# An antibody Fv against mannitol-specific enzyme IIA

Target, the mannitol-specific phosphotransferase enzyme IIA component of Staphylococcus aureus: SELFSNDNIFLNVNVNSQNEAIEKAGKALVDSGAVTDAYIQAMKDREQVVSTFMGNGLAIPHGTDEAKTNVIHSGLTLLQIPEGVDWDGEVVKVVVGIAGKDGEHLDLLSKIAITFSEEENVDRIVQAKSAEEIKQVFEEADA

Starting Fv: VH: QVQLVQSGAEVKKPGASVKVSCKASGYSFISYTYHWVRQAPGQGLEWMGYIIPSTDTTKYNEKFRGKATMTSDTSASTAYMELSSLRSDDTAVYYCARGIDLPGGLDYWGQGTTVTVSS VL: DIVMTQSPSTLSASVGDRVTITCKASQDVYRKFAWYQQKPGKAPKLLISDASKLQSGVPSRFSGSGSGTEFTLTISSLQPDDFATYFCQQQDLLSITFGQGTKLEIK

The predicted pose of the binder on its target:
């Protein structure tokens, strides 16, 4: 149903590295009850296999296939990083951490891809002043 | 061992339809995307679209919208593609391929199914 | 729509040669890019993903480089098994596009 809530959107996040961004996204997933602590390392490991940078300032870190036992339920978290963070030579301003049970992460990725395919939507998310503004962008794209 | 096995070759008349199957084994079917790729005789590769079995979400290359219908049966670990209103220029080899993520490339491919459309 | 243009379309070379195949994207695809090898009558085989990551079981004489709009596949010393057609591929968030292919033939 609802892709994001106020509890899983974090505004004005400042991070100094890719690993710090992944750790913060993973910790948010842990805090929400979606994953166990071990999932954070799985997200870092997954990034080293194939980068989760998607273009348009978006990265979508998620765990390895082996980490599915660490997923309690599907979950998302969004970090808005207005200053940007280096991601293997690209600049990322939005990090969406993803946990999916039974392949559900693929559907979540599809929904996020629709939203981020339009640069206008990316700009709105990066410039948003509230979680509600960000939720509105995803709701309008999903309609 | 990861394996995708497709249904056998088909010979069809113009106007008919055909349904190609792609059975997965050796891994969790629902955890991946399934793509269909066409190769006409002597030609290159054309991506037709994908299906996400967990939700039956599909994405079609616009060229094949209305021509191809992609479905899946999770209980049979099988992806399907149906081609409707066949014409002679639909003659091609049709491949299914597995995608790990929404990037990552297509790491395992079926053997291909030859569909021949002739009168 | 992203157009992937390979060059050359056909390349003649001898065993032991070093060859380079190039692929140009019509817009920035970052590193969301792969190379495939296809032999007659066979399905394509993924060689390189993420622009430069060699797939398991692929010989080390294959390498990929590039990012953004220009990519290369290099074979450092051709072997008889390498004569095939090679395809580049990009994957954006919503679609996949293949290059038109490069046929590598025995000189």
């Amino acid at each position: 149903s609802e892709l994001f809530s106020n509890d899983n959107i974090f505004l004005n996040v400042n991070v100094n590295s890719q690993n710090e961004a992944i750790e913060k996204a993973g910790k948010a997933l842990v805090d929400s009850g979606a994953v166990t602590d071990a999932y954070i390392q799985a997200m870092k490991d997954r990034e080293q296999v194939v980068s989760t940078f998607m273009g348009n300032g978006l990265a979508i870190p998620h765990g390895t296939d082996e980490a599915k036992t660490n997923v309690i339920h599907s979950g998302l978290t969004l970090l808005q990083i207005p200053e940007g963070v280096d991601w293997d030579g690209e600049v990322v301003k939005v990090v969406v951490g993803i946990a999916g049970k039974d392949g559900e992460h693929l559907d979540l990725l599809s929904k996020i891809a629709i939203t981020f395919s339009e640069e206008e939507n990316v700009d709105r998310i990066v410039q948003a002043k509230s979680a509600e503004e960000i939720k509105q962008v995803f709701e309008e794209a999903d309609a | 061992q990861v394996q995708l096995v497709q249904s056998g070759a088909e010979v069809k008349k113009p106007g008919a339809s055909v349904k190609v199957s792609c059975k997965a084994s050796g891994y969790s079917f629902i955890s991946y995307t399934y793509h269909w790729v066409r190769q006409a005789p002597g030609q290159g590769l054309e991506w037709m679209g994908y299906i996400i079995p967990s939700t039956d979400t599909t994405k079609y290359n616009e060229k094949f919208r209305g021509k191809a219908t992609m479905t899946s049966d999770t209980s049979a670990s099988t992806a399907y593609m149906e081609l409707s209103s066949l014409r002679s220029d639909d003659t091609a080899v049709y491949y299914c391929a597995r995608g790990i993520d929404l990037p990552g490339g297509l790491d395992y491919w079926g053997q291909g199914t030859t569909v021949t459309v002739s009168s | 729509d992203i157009v992937m243009t390979q060059s050359p379309s056909t390349l003649s070379a001898s065993v032991g040669d070093r060859v380079t195949i190039t692929c140009k994207a019509s817009q920035d695809v970052y590193r969301k890019f792969a190379w495939y090898q296809q032999k007659p009558g066979k399905a394509p085989k993924l060689l390189i993903s993420d622009a430069s990551k060699l797939q398991s079981g692929v010989p080390s004489r294959f390498s990929g480089s590039g990012s953004g709009t220009e990519f290369t596949l290099t074979i450092s010393s051709l072997q008889p098994d390498d004569f095939a057609t090679y395809f580049c591929q990009q994957q954006d968030l919503l679609s996949i596009t293949f290059g038109q292919g490069t046929k590598l033939e025995i000189k």

The site combines hydrophobic surface (Met54, Leu106, Leu109, Ala113) with polar residues, including Arg46, His62 and the acidic Asp65, Asp102 and Asp107. Binder residues carry H: or L: for the heavy or light chain, each numbered sequentially; target residues have no prefix. All structures and changes in binding are computed predictions, unconfirmed by measurement. Each step modifies the baseline, the best design so far.

## CDR-H3 and CDR-H1

Step 1 combines H:Tyr32Glu and H:Asp101Asn. The tyrosine hydrogen-bonds to Asp65, while the aspartate forms a salt bridge with Arg46 and a hydrogen bond to His62. The prediction is that the complex probably forms less readily, so the baseline stands. H:Glu32 only grazes Leu106, and H:Asn101 finds no lasting partner. Losing those polar pairings is the likely cost, though neither swap is isolated.

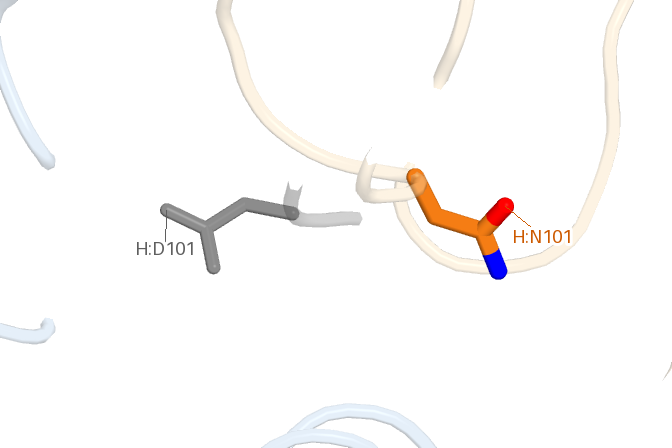
H:Asp101Asn, with the old binder overlaid on the new pose and no target residue near enough to draw; close-ups show old side chains in gray, new ones in orange and target residues in blue. These views use one predicted model apiece and draw its polar contacts as dashes; some don't hold up in repeat predictions, and the text doesn't count them.

Step 2 makes H:Pro103Leu and L:Phe33Leu. The proline rests on Met54; the phenylalanine has no stable contact with the target. This binder is predicted to outbind the baseline and replaces it. H:Leu103 reaches Thr52 and Ile60 as well as Met54, while L:Leu33 stays out of contact. The longer side chain at H:103 plausibly covers this largely nonpolar patch better, although the light-chain swap could contribute indirectly.

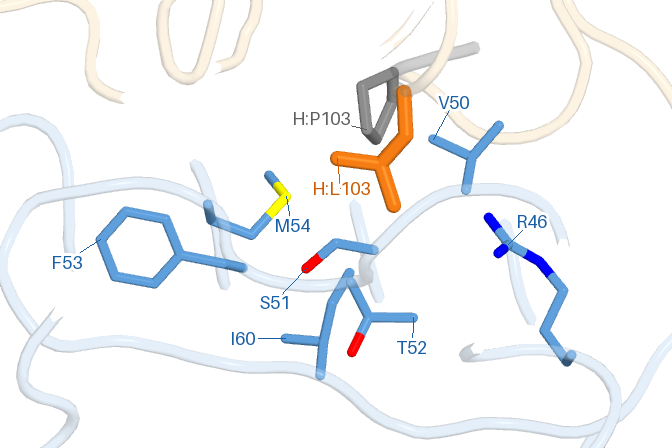
H:Pro103Leu beside target residues including Thr52, Met54 and Ile60.

Step 3 pairs H:Ser28Thr with H:Ile100Leu. The serine has no regular target partner, and the isoleucine just brushes Leu106. The edited binder is expected to bind slightly more strongly, and both swaps are kept. H:Thr28 hydrogen-bonds to Lys68, and H:Leu100 lightly contacts Arg46, Val49 and Leu106. Either could supply the small gain.

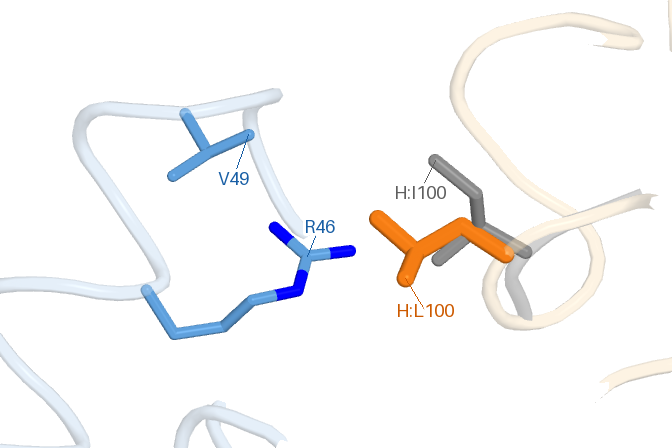
H:Ile100Leu with the target's Arg46 and Val49.

Step 4 tries H:Ser31Asp, replacing a serine that now hydrogen-bonds to Asp65. With this swap in place, predicted binding is worse, and the serine stays. The aspartate gains a salt bridge to Lys68 and a hydrogen bond to the Gly103 backbone, but H:Thr57 loses its bond to Asp107. A carboxylate cannot donate serine's hydrogen bond, and it may sit uneasily between Asp65 and Asp102.

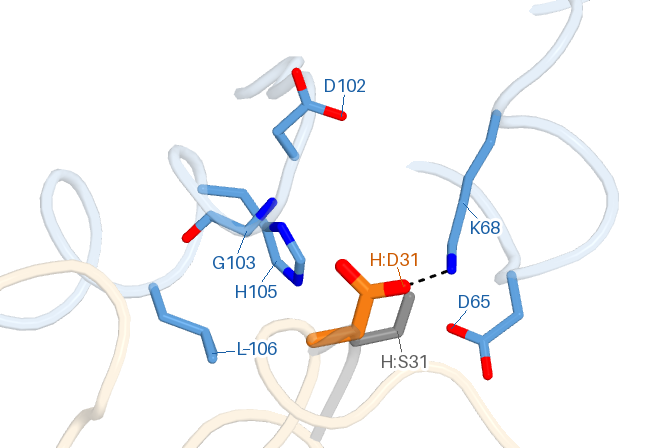
H:Ser31Asp among target residues including Asp65, Lys68, Asp102 and Gly103.

Step 5 applies the reversal H:Leu103Pro to the leucine lying against Thr52 and Met54. The complex is predicted to form far less readily, so leucine remains. Proline keeps Met54 but gives up Thr52, and contacts shift across the heavy-chain loops. This single swap establishes the position's importance in the models: proline probably offers too little reach, and may also constrain the loop's backbone.

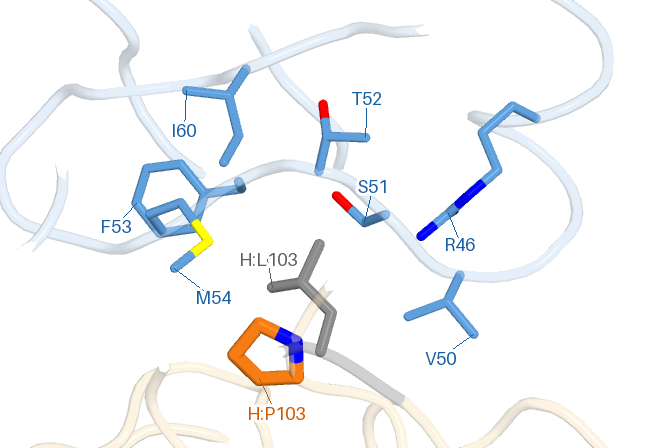
H:Leu103Pro facing the target's Thr52, Phe53, Met54 and Ile60.

Step 6 joins H:Ser31Asp to L:Val29Ile. The serine bonds to Asp65, whereas the valine makes no persistent target contact. In the model this binder underperforms the baseline and is set aside. H:Asp31 lies close to Asp65 with no compensating salt bridge, and L:Ile29 adds no contact. Repulsion between the acids is a reasonable explanation.

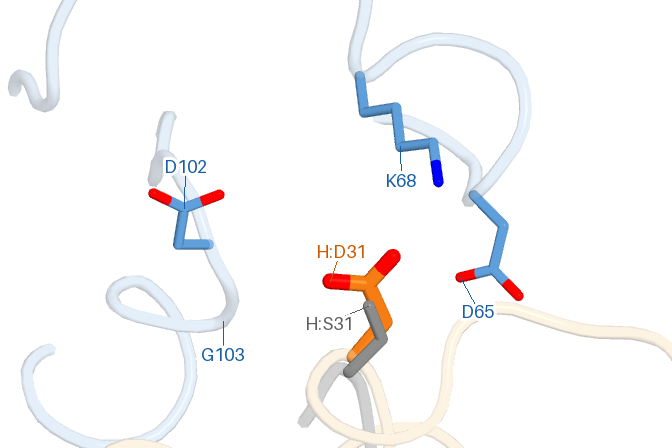
H:Ser31Asp with the target's Asp65, Lys68, Asp102 and Gly103.

## CDR-H2 and the surrounding loops

Step 7 makes H:Ile52Val and L:Lys32Leu. The isoleucine leans on Leu106; the lysine lies against Met54 and hydrogen-bonds to its backbone. The edited binder is expected to bind about as strongly, and neither swap is kept. Both new residues preserve the packing, but leucine cannot make the side-chain hydrogen bond. New contacts from H:Leu100 to Arg46 and Val50 may offset the losses.

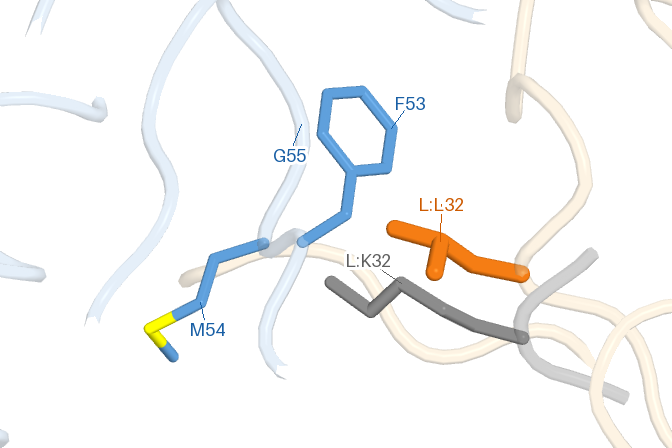
L:Lys32Leu next to the target's Phe53, Met54 and Gly55.

Step 8, H:Thr55Ser, changes a threonine that rests against Asp107. With serine in place, predicted binding is slightly better, giving a new baseline. Both H:Ser55 and its neighbour H:Ser54 now hydrogen-bond to Asp107. Removing the methyl group may let the hydroxyls approach the carboxylate more easily.

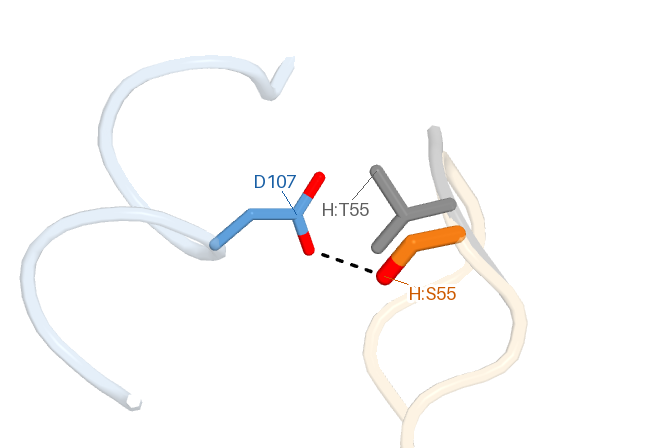
H:Thr55Ser beside the target's Asp107.

Step 9 combines H:Ser31Asp with L:Ile96Trp. The serine bonds to Asp65, and the isoleucine has no settled target contact. The complex is predicted to form about as readily, leaving the baseline unchanged. H:Asp31 pairs with Lys68 but also approaches Asp65 and Asp102, so attraction and repulsion may compete. The tryptophan does not engage the target, although H:Leu103 and L:Leu93 gain contact with Leu109, which might compensate for the aspartate.

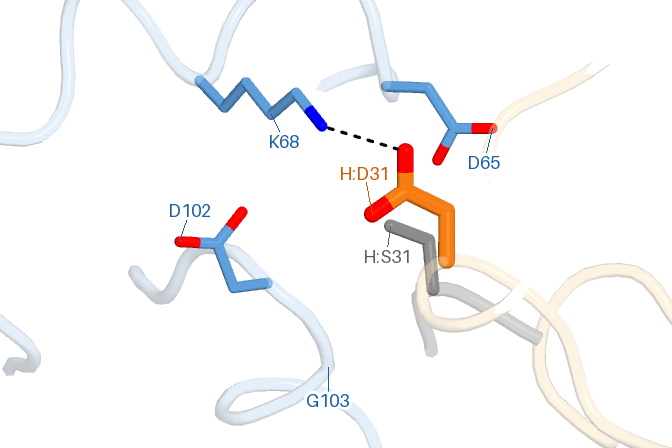
H:Ser31Asp amid Asp65, Lys68, Asp102 and Gly103 of the target.

Step 10 couples H:Ser31Asp to H:Asp56Gly, replacing the same Asp65 partner and an aspartate without lasting target contact. The computed binding roughly matches the baseline's, and the pair is not adopted. H:Asp31 again bridges to Lys68 while sitting near Asp65; the glycine adds no contact. Removing one acid might offset adding another near an acidic surface, but the baseline has also changed since H:Ser31Asp was tried alone.

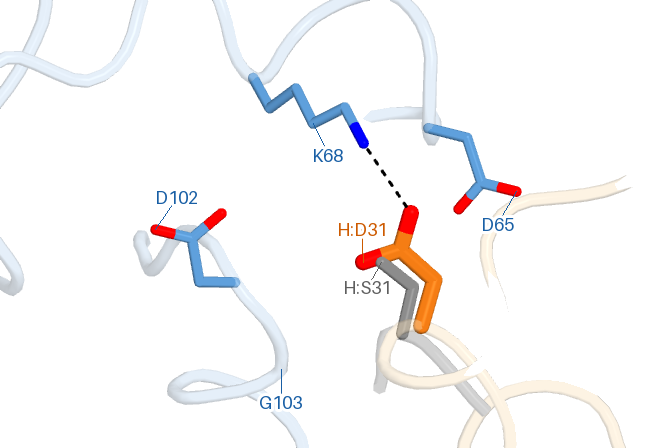
H:Ser31Asp and the nearby target residues Asp65, Lys68, Asp102 and Gly103.

Step 11, H:Leu103Ile, changes the branching of the side chain that covers Thr52 and Met54. This binder is expected to bind about as strongly, so leucine is retained. Isoleucine holds both contacts, suggesting that the patch needs aliphatic bulk more than one exact shape.

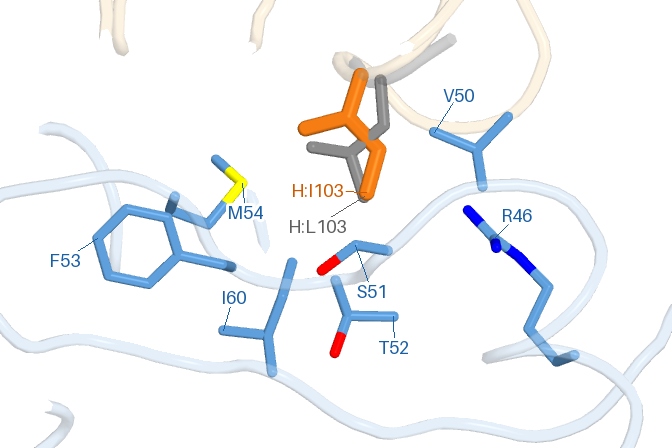
H:Leu103Ile with target residues including Thr52, Met54 and Ile60.

Step 12 introduces H:Ser54Arg. The serine touches Gly103 and hydrogen-bonds to its backbone and to Asp107. With arginine in place, modelled binding is slightly better, and the swap joins the baseline. H:Arg54 bonds to the Asp102 backbone and lies along Gly103 and Glu104. A positive charge is compatible with this acidic stretch, but no salt bridge appears here, so the gain may come from packing.

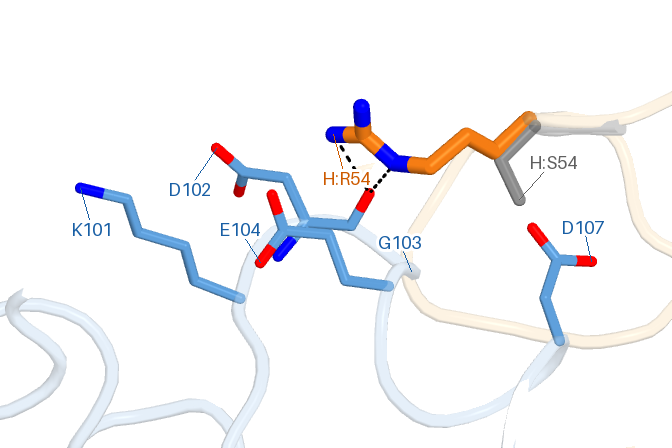
H:Ser54Arg alongside the target's Asp102, Gly103, Glu104 and Asp107.

## The light-chain flank and the heavy-chain contacts

Step 13 makes L:Arg31Asn and L:Leu93Ile. The arginine skims Asp88, while the leucine contacts Met54, Ala113, Phe116 and Ser117. The complex is predicted to form about as readily, and the baseline stays. L:Asn31 meets Glu90 and bonds to it through its own backbone; L:Ile93 trades Ser117 for Asn56. Its hydrophobic partners are preserved, which may explain why little changes.

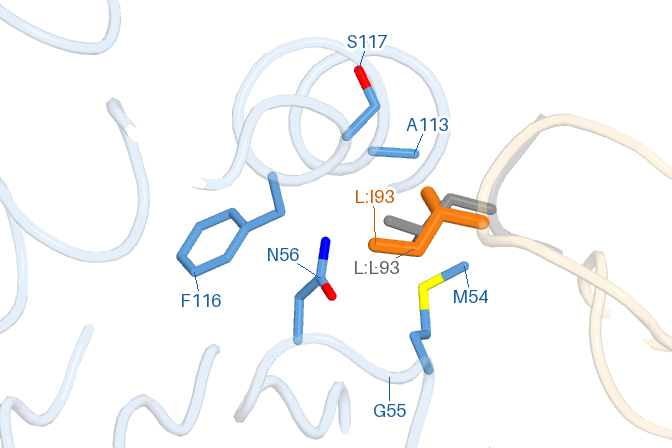
L:Leu93Ile among the target's Met54, Asn56, Ala113, Phe116 and Ser117.

Step 14, H:Arg54Val, replaces the arginine spanning Asp102, Gly103 and Glu104. The variant is predicted to roughly match the baseline, which keeps arginine. Valine touches only Gly103, while hydrogen bonds appear from H:Tyr50 to Ser110 and from H:Thr57 to Asp107. These may compensate, and a positive charge at H:54 appears dispensable.

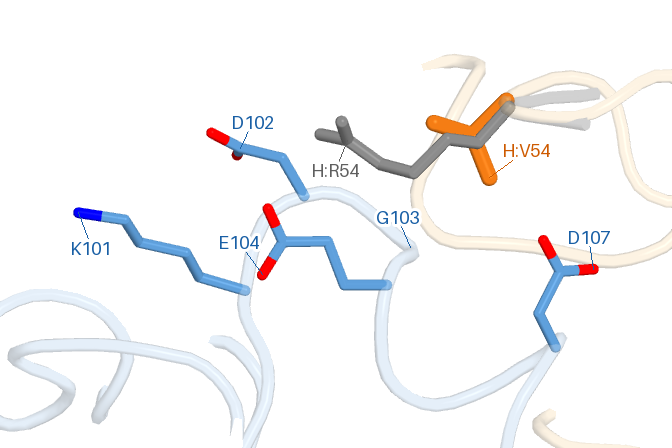
H:Arg54Val near the target's Asp102, Gly103 and Glu104.

Step 15 applies two reversals, H:Leu100Ile and H:Leu103Pro. The first leucine rests on Arg46, the second on Thr52, Met54 and Ile60. The edited binder is expected to bind less strongly, so both leucines stay. H:Ile100 loses its hold on the target, and H:Pro103 retains Met54 and Ile60 but again misses Thr52. Step 5 makes proline the likelier cause.

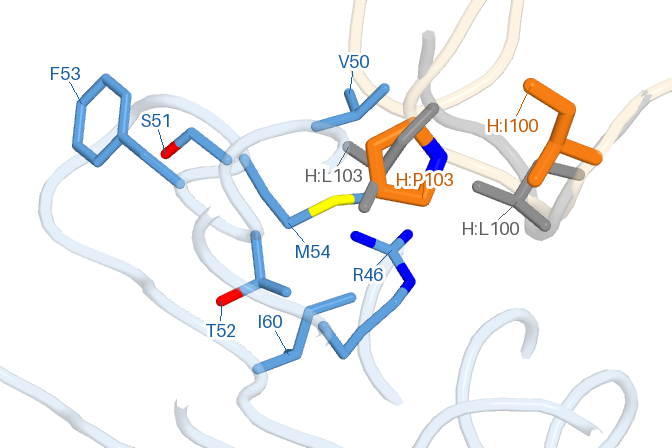
H:Leu103Pro and H:Leu100Ile with the target's Arg46, Thr52, Met54 and Ile60.

Step 16 pairs H:Lys59Thr with H:Asp101Gln. The lysine has no consistent target partner; the aspartate holds Arg46 and His62. With these swaps in place, predicted binding is worse, and both are dropped. H:Gln101 only brushes Leu106, Leu109 and Ser110, and H:Thr59 remains out of contact. As in step 1, a neutral amide fails to keep the carboxylate's partners. That is the likely cause, although H:101 is never changed alone.

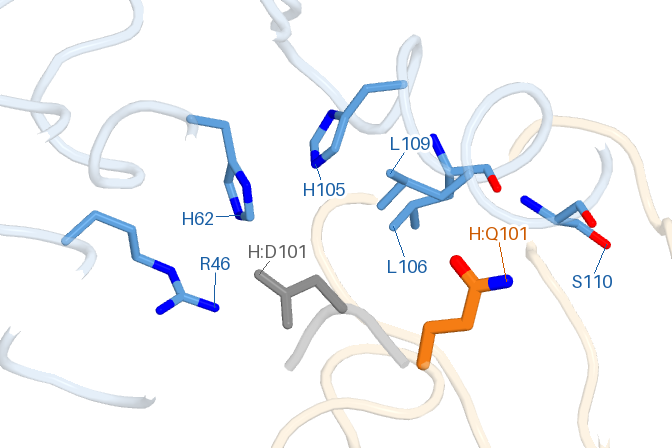
H:Asp101Gln with the target's Arg46, His62, Leu106, Leu109 and Ser110.

## The assembled interface

The best design is the baseline from step 12, predicted to bind far better than the start. It carries H:Ser28Thr, H:Ser54Arg, H:Thr55Ser, H:Ile100Leu, H:Pro103Leu and L:Phe33Leu.

Final Fv: VH: QVQLVQSGAEVKKPGASVKVSCKASGYTFISYTYHWVRQAPGQGLEWMGYIIPRSDTTKYNEKFRGKATMTSDTSASTAYMELSSLRSDDTAVYYCARGLDLLGGLDYWGQGTTVTVSS VL: DIVMTQSPSTLSASVGDRVTITCKASQDVYRKLAWYQQKPGKAPKLLISDASKLQSGVPSRFSGSGSGTEFTLTISSLQPDDFATYFCQQQDLLSITFGQGTKLEIK

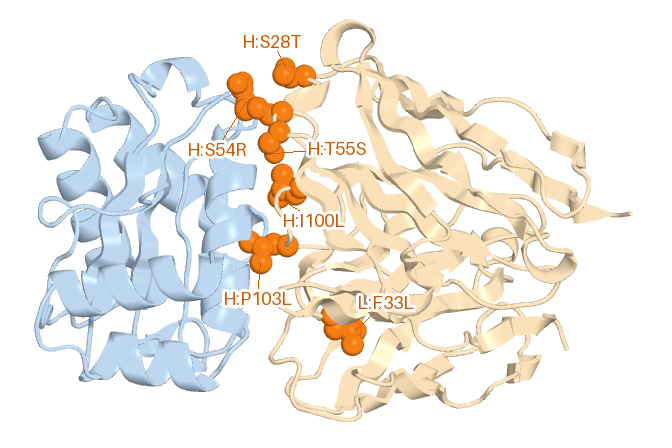
The whole final complex, with the target pale blue, the binder pale orange and side chains that differ from the start as orange spheres.

The predictions most clearly favor leucine or isoleucine at H:103, covering Thr52 and Met54. They also support aspartate at H:101, paired with Arg46 and His62. Around these, H:Leu100 rests on Arg46, H:Leu102 on Leu109, and H:Thr33 and H:Ile52 on Leu106. The light chain extends the packing, with L:Tyr30 on Phe53 and aliphatic side chains at L:93 and L:94 around Ala113.

Along the acidic surface, the predictions favor small hydrogen-bond donors: serine at H:31 for Asp65 and, by a slight margin, at H:55 for Asp107. H:54 accepts arginine or valine. The models argue against proline at H:103 and, less directly, neutral amides at H:101. Aspartate at H:31 is also best avoided, since it never improves predicted binding, even when it forms a salt bridge with Lys68.